# Shaping a minibinder against glutathione peroxidase

The target is a glutathione peroxidase from Rhabditomorpha, or possibly one domain of it. The site consists mostly of loops, with some strand and helix.

Target sequence: MGGKVGKESNNDDDAMSAHKTIYDFTVKDADGKEVSLSKYKGQVVIVVNVASKCGFTNNHYTELKKLQDKYYDQGLRIAAFPCNQFGGQEPSCEVDIMKFVKETFDYEPDLYAKIDVNGANADPFWTFLKTERGGTLIDAIKWNFTKFLVSRKGHVMKRFAPTTSPMSMTADIEALLEESP

Starting minibinder, 92 residues: QSEDDELAEAEMQYVLAMMAQMAEEVKAEVLAESPSREEADQEFYAEMQDLADEALEDYRELGIFSDEQLEELRSRIDEIIEDGREEIRQAQ

Predicted structure:
């Protein structure tokens, strides 16, 4: 059931006939440097919006670390995007966020710059994710720790609610890891 | 078989704990941001129902729970939501 193409505010009309993947997007890493998401070609990626002061934080980072430890050598990567839009629970700058995650969880996901995921200033990559895999009633991101699972070819395969455990995603992750790059 | 039942029960306990935590987070937000207890109650209910629907759809697709277990999960989430609504209404 392919064929749905997300459009962004940048007037990319030439993309109307093409299927986009995450590889068509550039984001900023935690140091403010531009990074093409094509760096993930051939890898399965969990994309997640994160917050340091959420009740979900400890459980999610603990389980995301477990998934990374188990599957990293098989090609799993985790792209974490800090977001302050839910309860104001990510107020710190990216340097302090990186330090918090490293020191508290002994964990180093691919941490990107803080972004908005909803509203007029939403990051174009997150608008794309929502268009590819919307929620049950509305496409908006509903809270911290919404997860998207991306195939080795850059296609957004599934969206998981904040309350859905990262470890419950294991079967879907393994199925995607078994696909050829 | 009993291994699958143990896994489903553990995941049920996890999801309910996370929904209870979500209810606390959303309650704090609506009480801080809404102009009245009545509006806080309505916003809490709407947001929690939307989150519950999304979680249930996830677990339906994951196949971890039977239909009976999914009905149990919905029922227990509804209890969490109603408890939170009562707390919001009684905070005044």
């Amino acid at each position: 059931m392919g064929g749905k193409v997300g459009k962004e505010s940048n007037n990319d009309d030439d993309a109307m006939s093409a299927h986009k993947t995450i590889y068509d997007f550039t984001v900023k890493d935690a140091d403010g440097k531009e990074v093409s998401l094509s760096k993930y070609k051939g890898q399965v990626v969990i994309v997640v919006n994160v917050a340091s002061k959420c009740g979900f934080t400890n459980n999610h980072y603990t389980e995301l670390k477990k998934l990374q430890d188990k599957y990293y050598d098989q090609g799993l990567r985790i792209a974490a995007f800090p977001c302050n839009q839910f309860g104001g629970q990510e107020p710190s700058c990216e340097v302090d966020i990186m330090k918090f995650v490293k020191e508290t969880f002994d964990y180093e996901p691919d941490l990107y710059a803080k972004i908005d995921v909803n509203g007029a200033n939403a990051d174009p990559f997150w608008t794309f994710l929502k268009t590819e895999r919307g929620g049950t009633l509305i496409d908006a991101i509903k809270w911290n720790f919404t997860k998207f699972l991306v195939s080795r070819k850059g296609h957004v395969m599934k969206r998981f609610a904040p309350t859905t455990s990262p470890m419950s995603m294991t079967a879907d992750i393994e199925a995607l890891l078994e696909e050829s790059p | 078989q009993s291994e699958d039942d143990e896994l489903a029960e553990a995941e049920m306990q996890y999801v309910l704990a996370m929904m209870a935590q979500m209810a606390e987070e959303v309650k704090a937000e609506v009480l801080a941001e809404s102009p009245s207890r009545e509006e806080a109650d309505q916003e809490f209910y709407a947001e929690m129902q939307d989150l519950a629907d999304e979680a249930l759809e996830d677990y339906r697709e994951l196949g971890i729970f039977s239909d009976e277990q999914l009905e149990e999960l919905r029922s227990r989430i509804d209890e969490i939501i109603e408890d939170g609504r009562e707390e919001i209404r009684q905070a005044q």

Binder helix 1 lies against target Phe56, Trp143 and the loop around Thr163. Helix 2 meets the same loop and the target's positively charged Lys142 and Arg159.

All structures and binding outcomes here are computed from a model and its interface score, not measured. Each variant is built on, and compared with, the best design so far, called the incumbent.

## Q21E and L62E

What do two new glutamates do?

Prediction: The score is essentially unchanged, and the incumbent stays. Binder Glu21 adds a hydrogen bond to the backbone of target Gly55. Binder Glu62 forms a salt bridge with target Lys158 but sits near target Asp172, so attraction and repulsion may cancel.

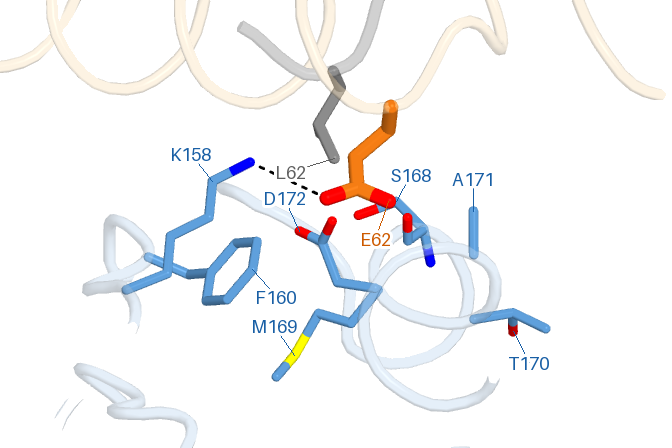
L62E beside target Lys158, Ser168 and Asp172, with the old side chain gray, the new one orange and target residues blue. Only one of the repeated predictions is pictured each time, with dashes for its possible hydrogen bonds; the text follows the consensus of the predictions, so the two can differ.

## Y59N

Can asparagine stand in for this helix 2 tyrosine?

Prediction: The variant is predicted to bind far more weakly. Binder Tyr59 rests against target Thr164 and hydrogen-bonds to the backbone of Ser165. With asparagine, the binder cannot be placed reliably, perhaps because the shorter side chain cannot reach that loop.

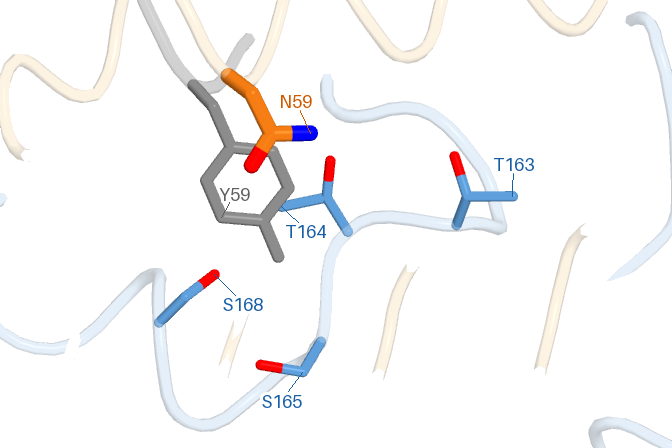
Y59N with target Thr164 and Ser165.

## L51R

How does arginine fare in place of this helix 2 leucine?

Prediction: The modelled interface deteriorates sharply. Binder Leu51 lies against target Lys142, where arginine would bring extra length and a like charge. This explanation is tentative, since the variant has no dependable bound structure.

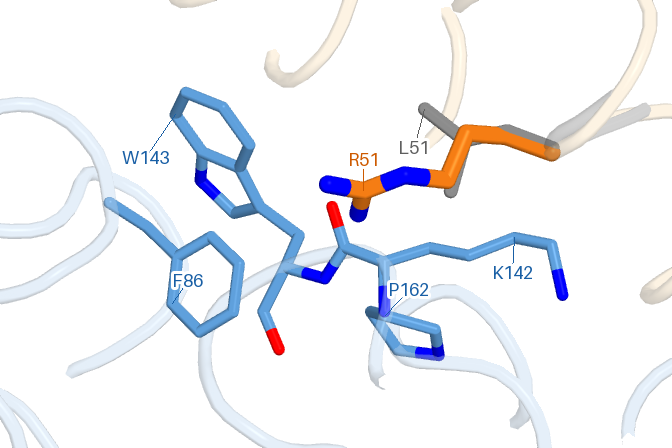
L51R laid onto the earlier design's pose, near target Lys142, Trp143 and Pro162.

## Y14F and E47W

What follows from removing a hydroxyl on helix 1 and adding tryptophan to helix 2?

Prediction: The variant is superior by the score and becomes the incumbent. Binder Phe14 keeps the tyrosine's contact with target Ser165 and adds Asn59 and Glu63. Binder Trp47 meets target Trp143, whereas the glutamate has no lasting partner. Either mutation could help by burying more surface.

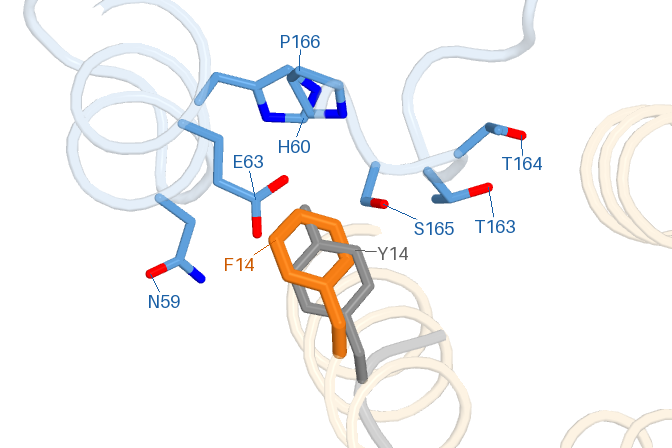
Y14F among target Asn59, Glu63 and Ser165.

## M22I and E57R

How do a branched side chain and a charge reversal combine?

Prediction: The modelled interface improves, and both mutations are carried forward. Binder Ile22 keeps only target Trp143 from methionine's broader set of neighbours. Binder Arg57, replacing an unengaged glutamate, touches target Thr136 and hydrogen-bonds to the backbone of Gly134. This new hold may outweigh its closeness to the positive target Arg159.

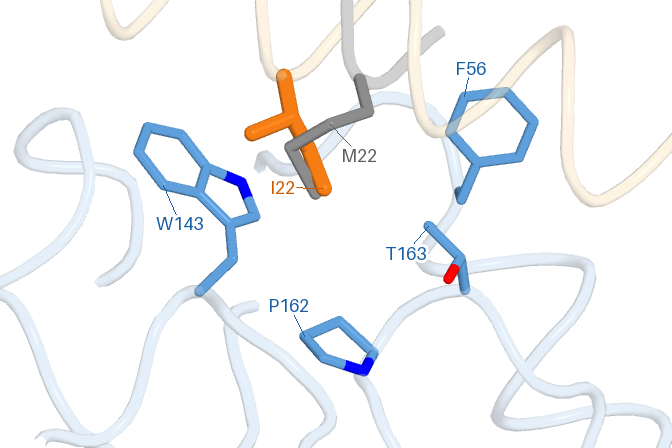
M22I with target Phe56, Trp143, Pro162 and Thr163.

## L51N and I64M

What about asparagine in helix 2 and methionine in the following loop?

Prediction: The predicted effect is strongly negative. In the incumbent, binder Leu51 contacts target Lys142 and Pro162, and binder Ile64 contacts target Ser168. The variant's placement is uncertain. Losing leucine's nonpolar packing is a plausible cause, though I64M may contribute.

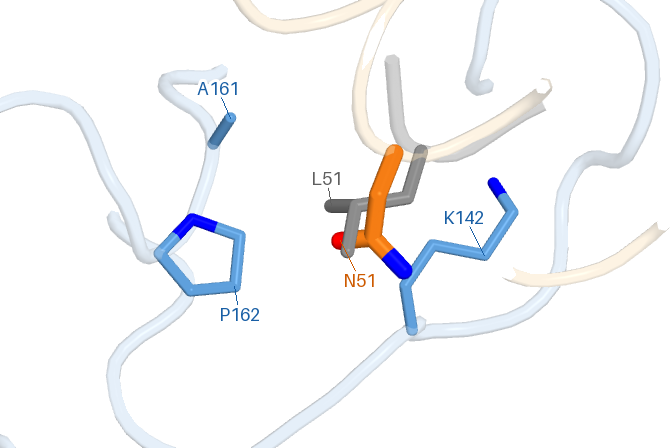
L51N near target Lys142 and Pro162.

## E54S and E61R

What happens when two helix 2 glutamates become serine and arginine?

Prediction: This variant is far inferior by the score. Binder Glu54 forms salt bridges with target Lys142 and Arg159, as binder Glu61 does with target Lys158. All are lost, and the new arginine sits beside Lys158, suggesting that this basic patch favors acidic partners.

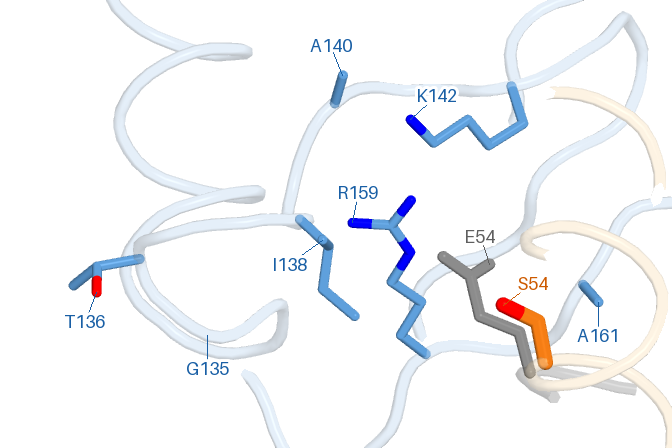
E54S facing target Lys142, Arg159 and Ala161.

## Q21G and W47L

How does the design respond to a smaller residue on each helix?

Prediction: Much weaker binding is expected. Binder Gly21 keeps little of glutamine's contact with target Phe56. Binder Leu47 still touches target Lys142 but lacks tryptophan's hydrogen bond to that residue's backbone and its packing with target Ala140. Glycine may also destabilize the helix.

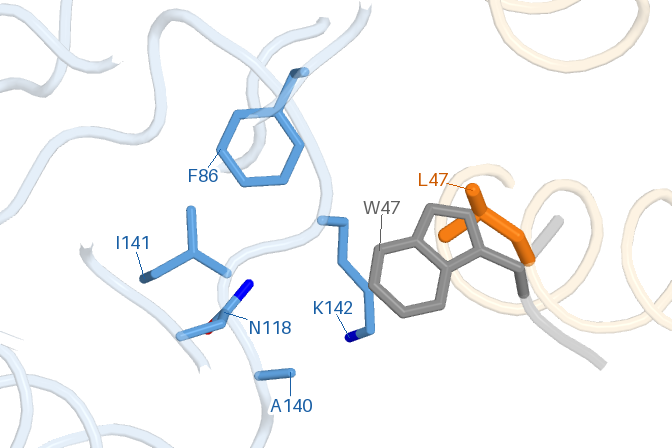
W47L beside target Ala140 and Lys142.

## M18S

Does serine suit this helix 1 position?

Prediction: The modelled interface deteriorates. Binder Met18 spans target Phe56, His60, Pro162 and Thr163, while serine reaches only Thr163. A long, nonpolar side chain seems to fill this space better.

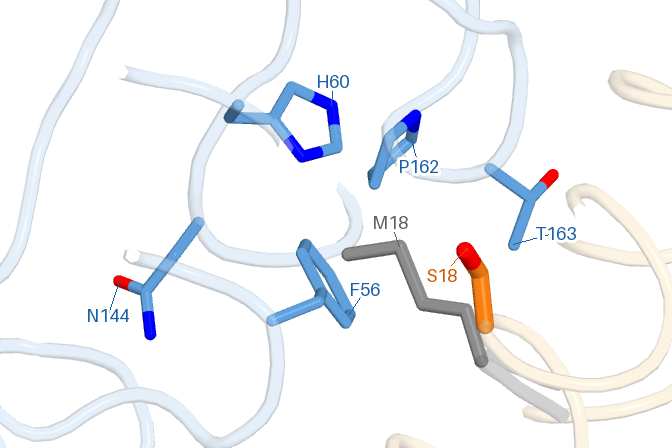
M18S amid target Phe56, His60, Pro162 and Thr163.

## W47M

Can flexible methionine take over from tryptophan?

Prediction: The score rates it far inferior. Binder Met47 only grazes target Trp143 and gives up tryptophan's contacts with target Ala140 and Lys142. Binder Asp50 also loses its hydrogen bonds to target Thr136 and Leu137, as in the variant containing W47L. The ring may help seat helix 2 against this loop.

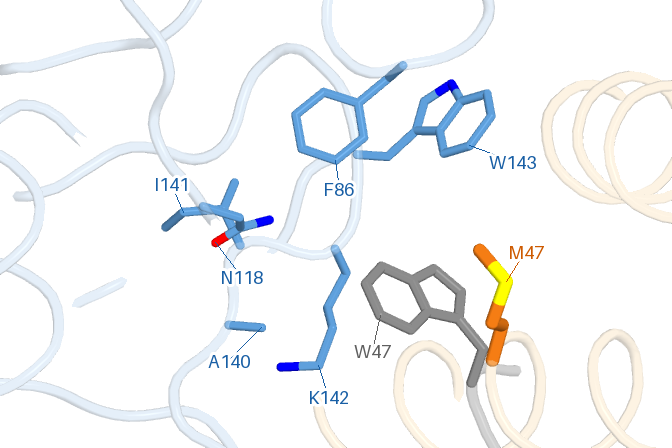
W47M with target Ala140, Lys142 and Trp143.

## E54L

What if this glutamate alone changes, to leucine?

Prediction: The variant is predicted to bind more weakly. Binder Leu54 finds target Ile138 but cannot form salt bridges with Lys142 and Arg159, and binder Asp50 again loses hydrogen bonds. The nonpolar contact apparently does not repay those losses.

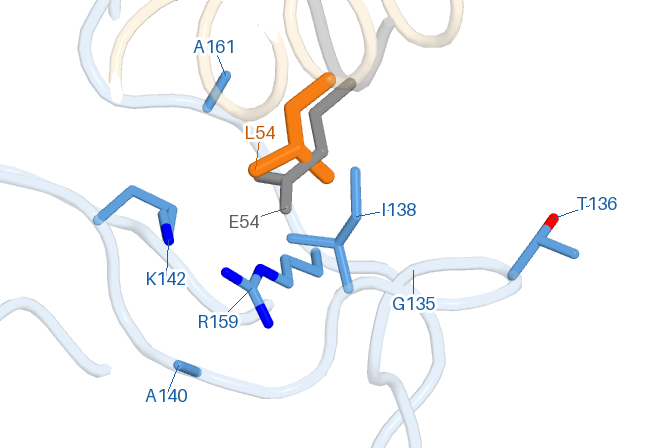
E54L near target Ile138, Lys142 and Arg159.

## E11S and W47F

What comes of pairing serine on helix 1 with a smaller aromatic ring on helix 2?

Prediction: The predicted effect is about neutral, so neither mutation is kept. Binder Ser11 loses glutamate's hydrogen bonds to target Ser165, while binder Phe47 lies against target Lys142 and Trp143. Set beside the leucine and methionine variants, this suggests that an aromatic ring matters more than tryptophan's hydrogen bond, although E11S blurs the comparison.

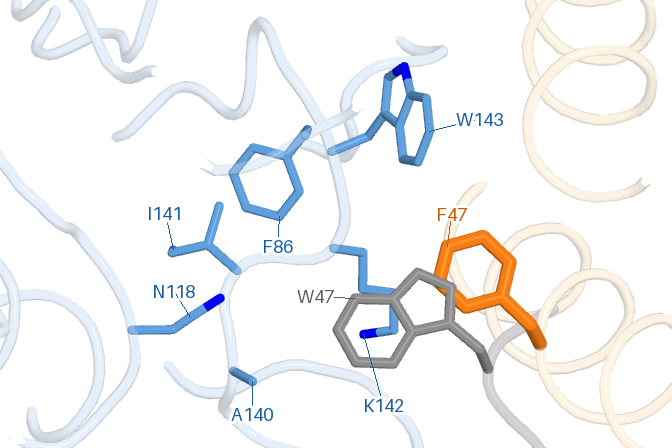
W47F alongside target Lys142 and Trp143.

## A55T

What does threonine do in place of this helix 2 alanine?

Prediction: Tighter binding is predicted, making this the new incumbent. Binder Ala55 scarcely reaches target Ala161 and Thr163, whereas threonine hydrogen-bonds to Thr163. The gain probably comes from giving the target's hydroxyl a polar partner.

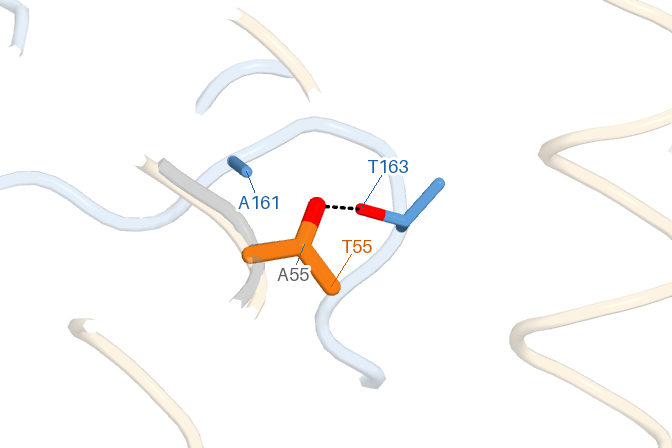
A55T with target Ala161 and Thr163.

## I22R and L51K

How is a new positive charge on each helix received?

Prediction: The modelled interface deteriorates greatly. Binder Ile22 covers target Trp143, and binder Leu51 adjoins target Lys142 and Pro162. No trustworthy arrangement emerges once both are replaced. Burying positive charge near the target's lysine is a likely penalty, consistent with L51R.

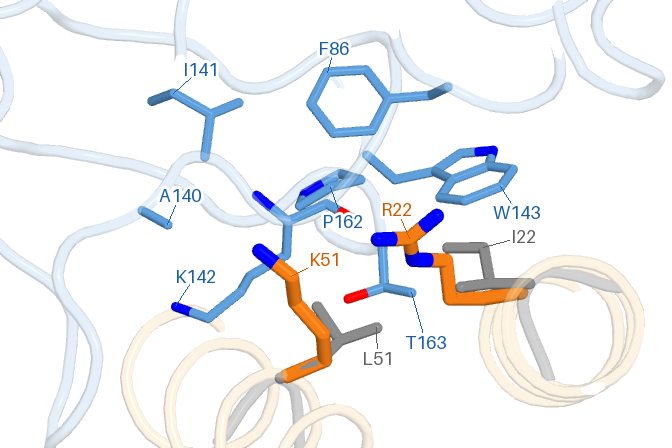
L51K and I22R laid onto the earlier design's pose, near target Lys142, Trp143 and Pro162.

## V15S and A46E

What results when two small nonpolar residues turn polar?

Prediction: The predicted effect is positive, and both mutations join the incumbent. Binder Ser15 hydrogen-bonds to the backbone of target Thr163, which valine only brushes. Binder Glu46, like the alanine, hardly meets target Ile138. The contacts point toward serine, but neither mutation is tested alone.

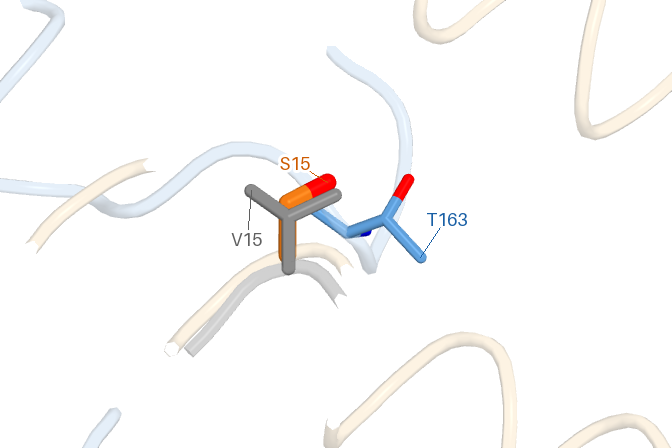
V15S beside target Thr163.

## D50S and L51S

Can serines serve at these adjacent helix 2 positions?

Prediction: The variant is expected to bind much more weakly. Binder Asp50 hydrogen-bonds to target Thr136 and the backbone of Leu137 and Ile138, and forms a salt bridge with Lys142. The serines probably sacrifice both this network and the leucine's packing, though the variant's structure is too uncertain to tell.

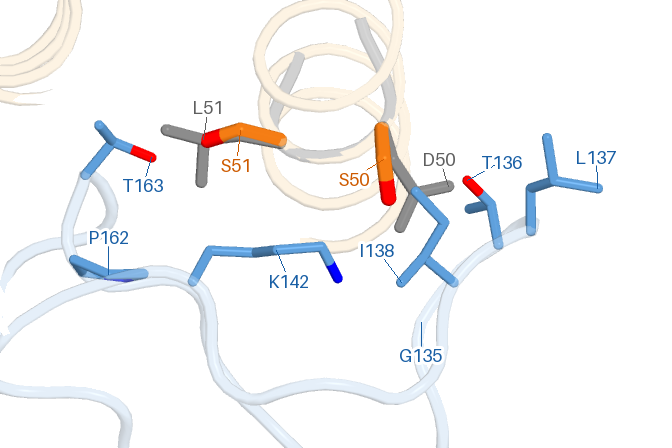
D50S and L51S with target Thr136, Leu137, Ile138 and Lys142.

## D50S and E54N

Can neutral polar side chains replace these two acids?

Prediction: The result is far inferior by the score. Binder Asp50 and Glu54 both pair with target Lys142, and the glutamate also reaches target Arg159. Without them, the model finds no convincing placement, suggesting that polarity alone cannot substitute for negative charge here.

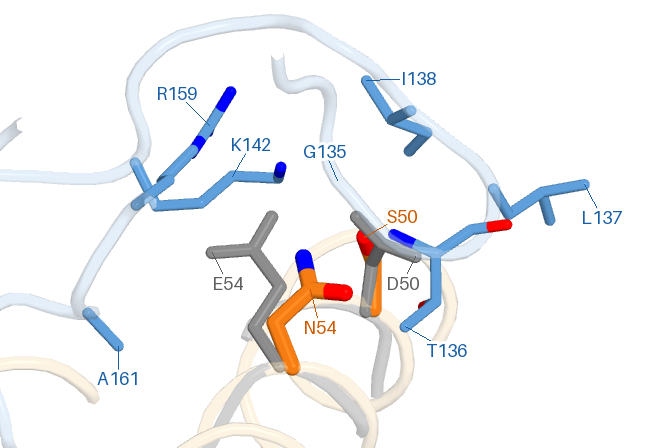
E54N and D50S near target Thr136, Lys142 and Arg159.

## The final design

The overall best is the V15S and A46E variant, which also carries Y14F, E47W, M22I, E57R and A55T. It is far superior to the start by the score, and its interface is modelled with confidence.

Final sequence: QSEDDELAEAEMQFSLAMMAQIAEEVKAEVLAESPSREEADQEFYEWMQDLADETLRDYRELGIFSDEQLEELRSRIDEIIEDGREEIRQAQ

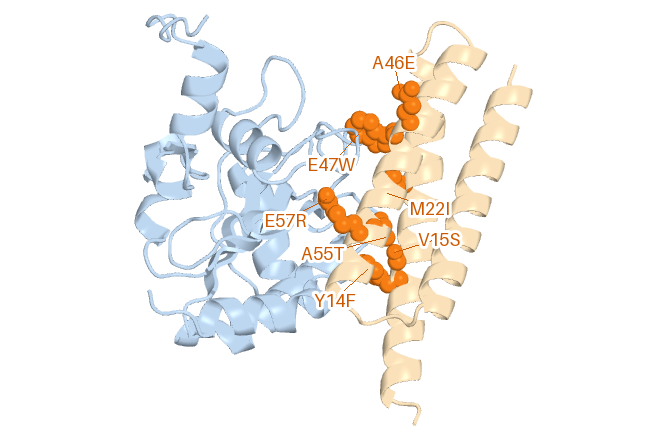
The whole final complex, with the target pale blue, the binder pale orange and side chains that differ from the start as orange spheres.

## What this target wants

On binder helix 2, the predictions favor acids facing the target's basic patch: Asp50, Glu54 and Glu61 opposite target Lys142, Arg159 and Lys158. Only Glu54 is tested alone. They also favor an aromatic ring at binder position 47, nonpolar Leu51 against target Lys142 and Pro162, and Tyr59 against target Thr164.

On helix 1, they favor a long nonpolar side chain at position 18, reaching target Phe56 and Pro162. Small hydroxyl-bearing residues suit the surroundings of target Thr163, namely binder Thr55 and probably Ser15. Binder Phe14, Ile22 and Arg57 come from favorable pairs, so their individual value is unresolved.

The predictions argue against charged or polar residues at binder position 51, nonaromatic replacements at 47, short polar side chains at 18 or 59, and removal of the acids around target Lys142.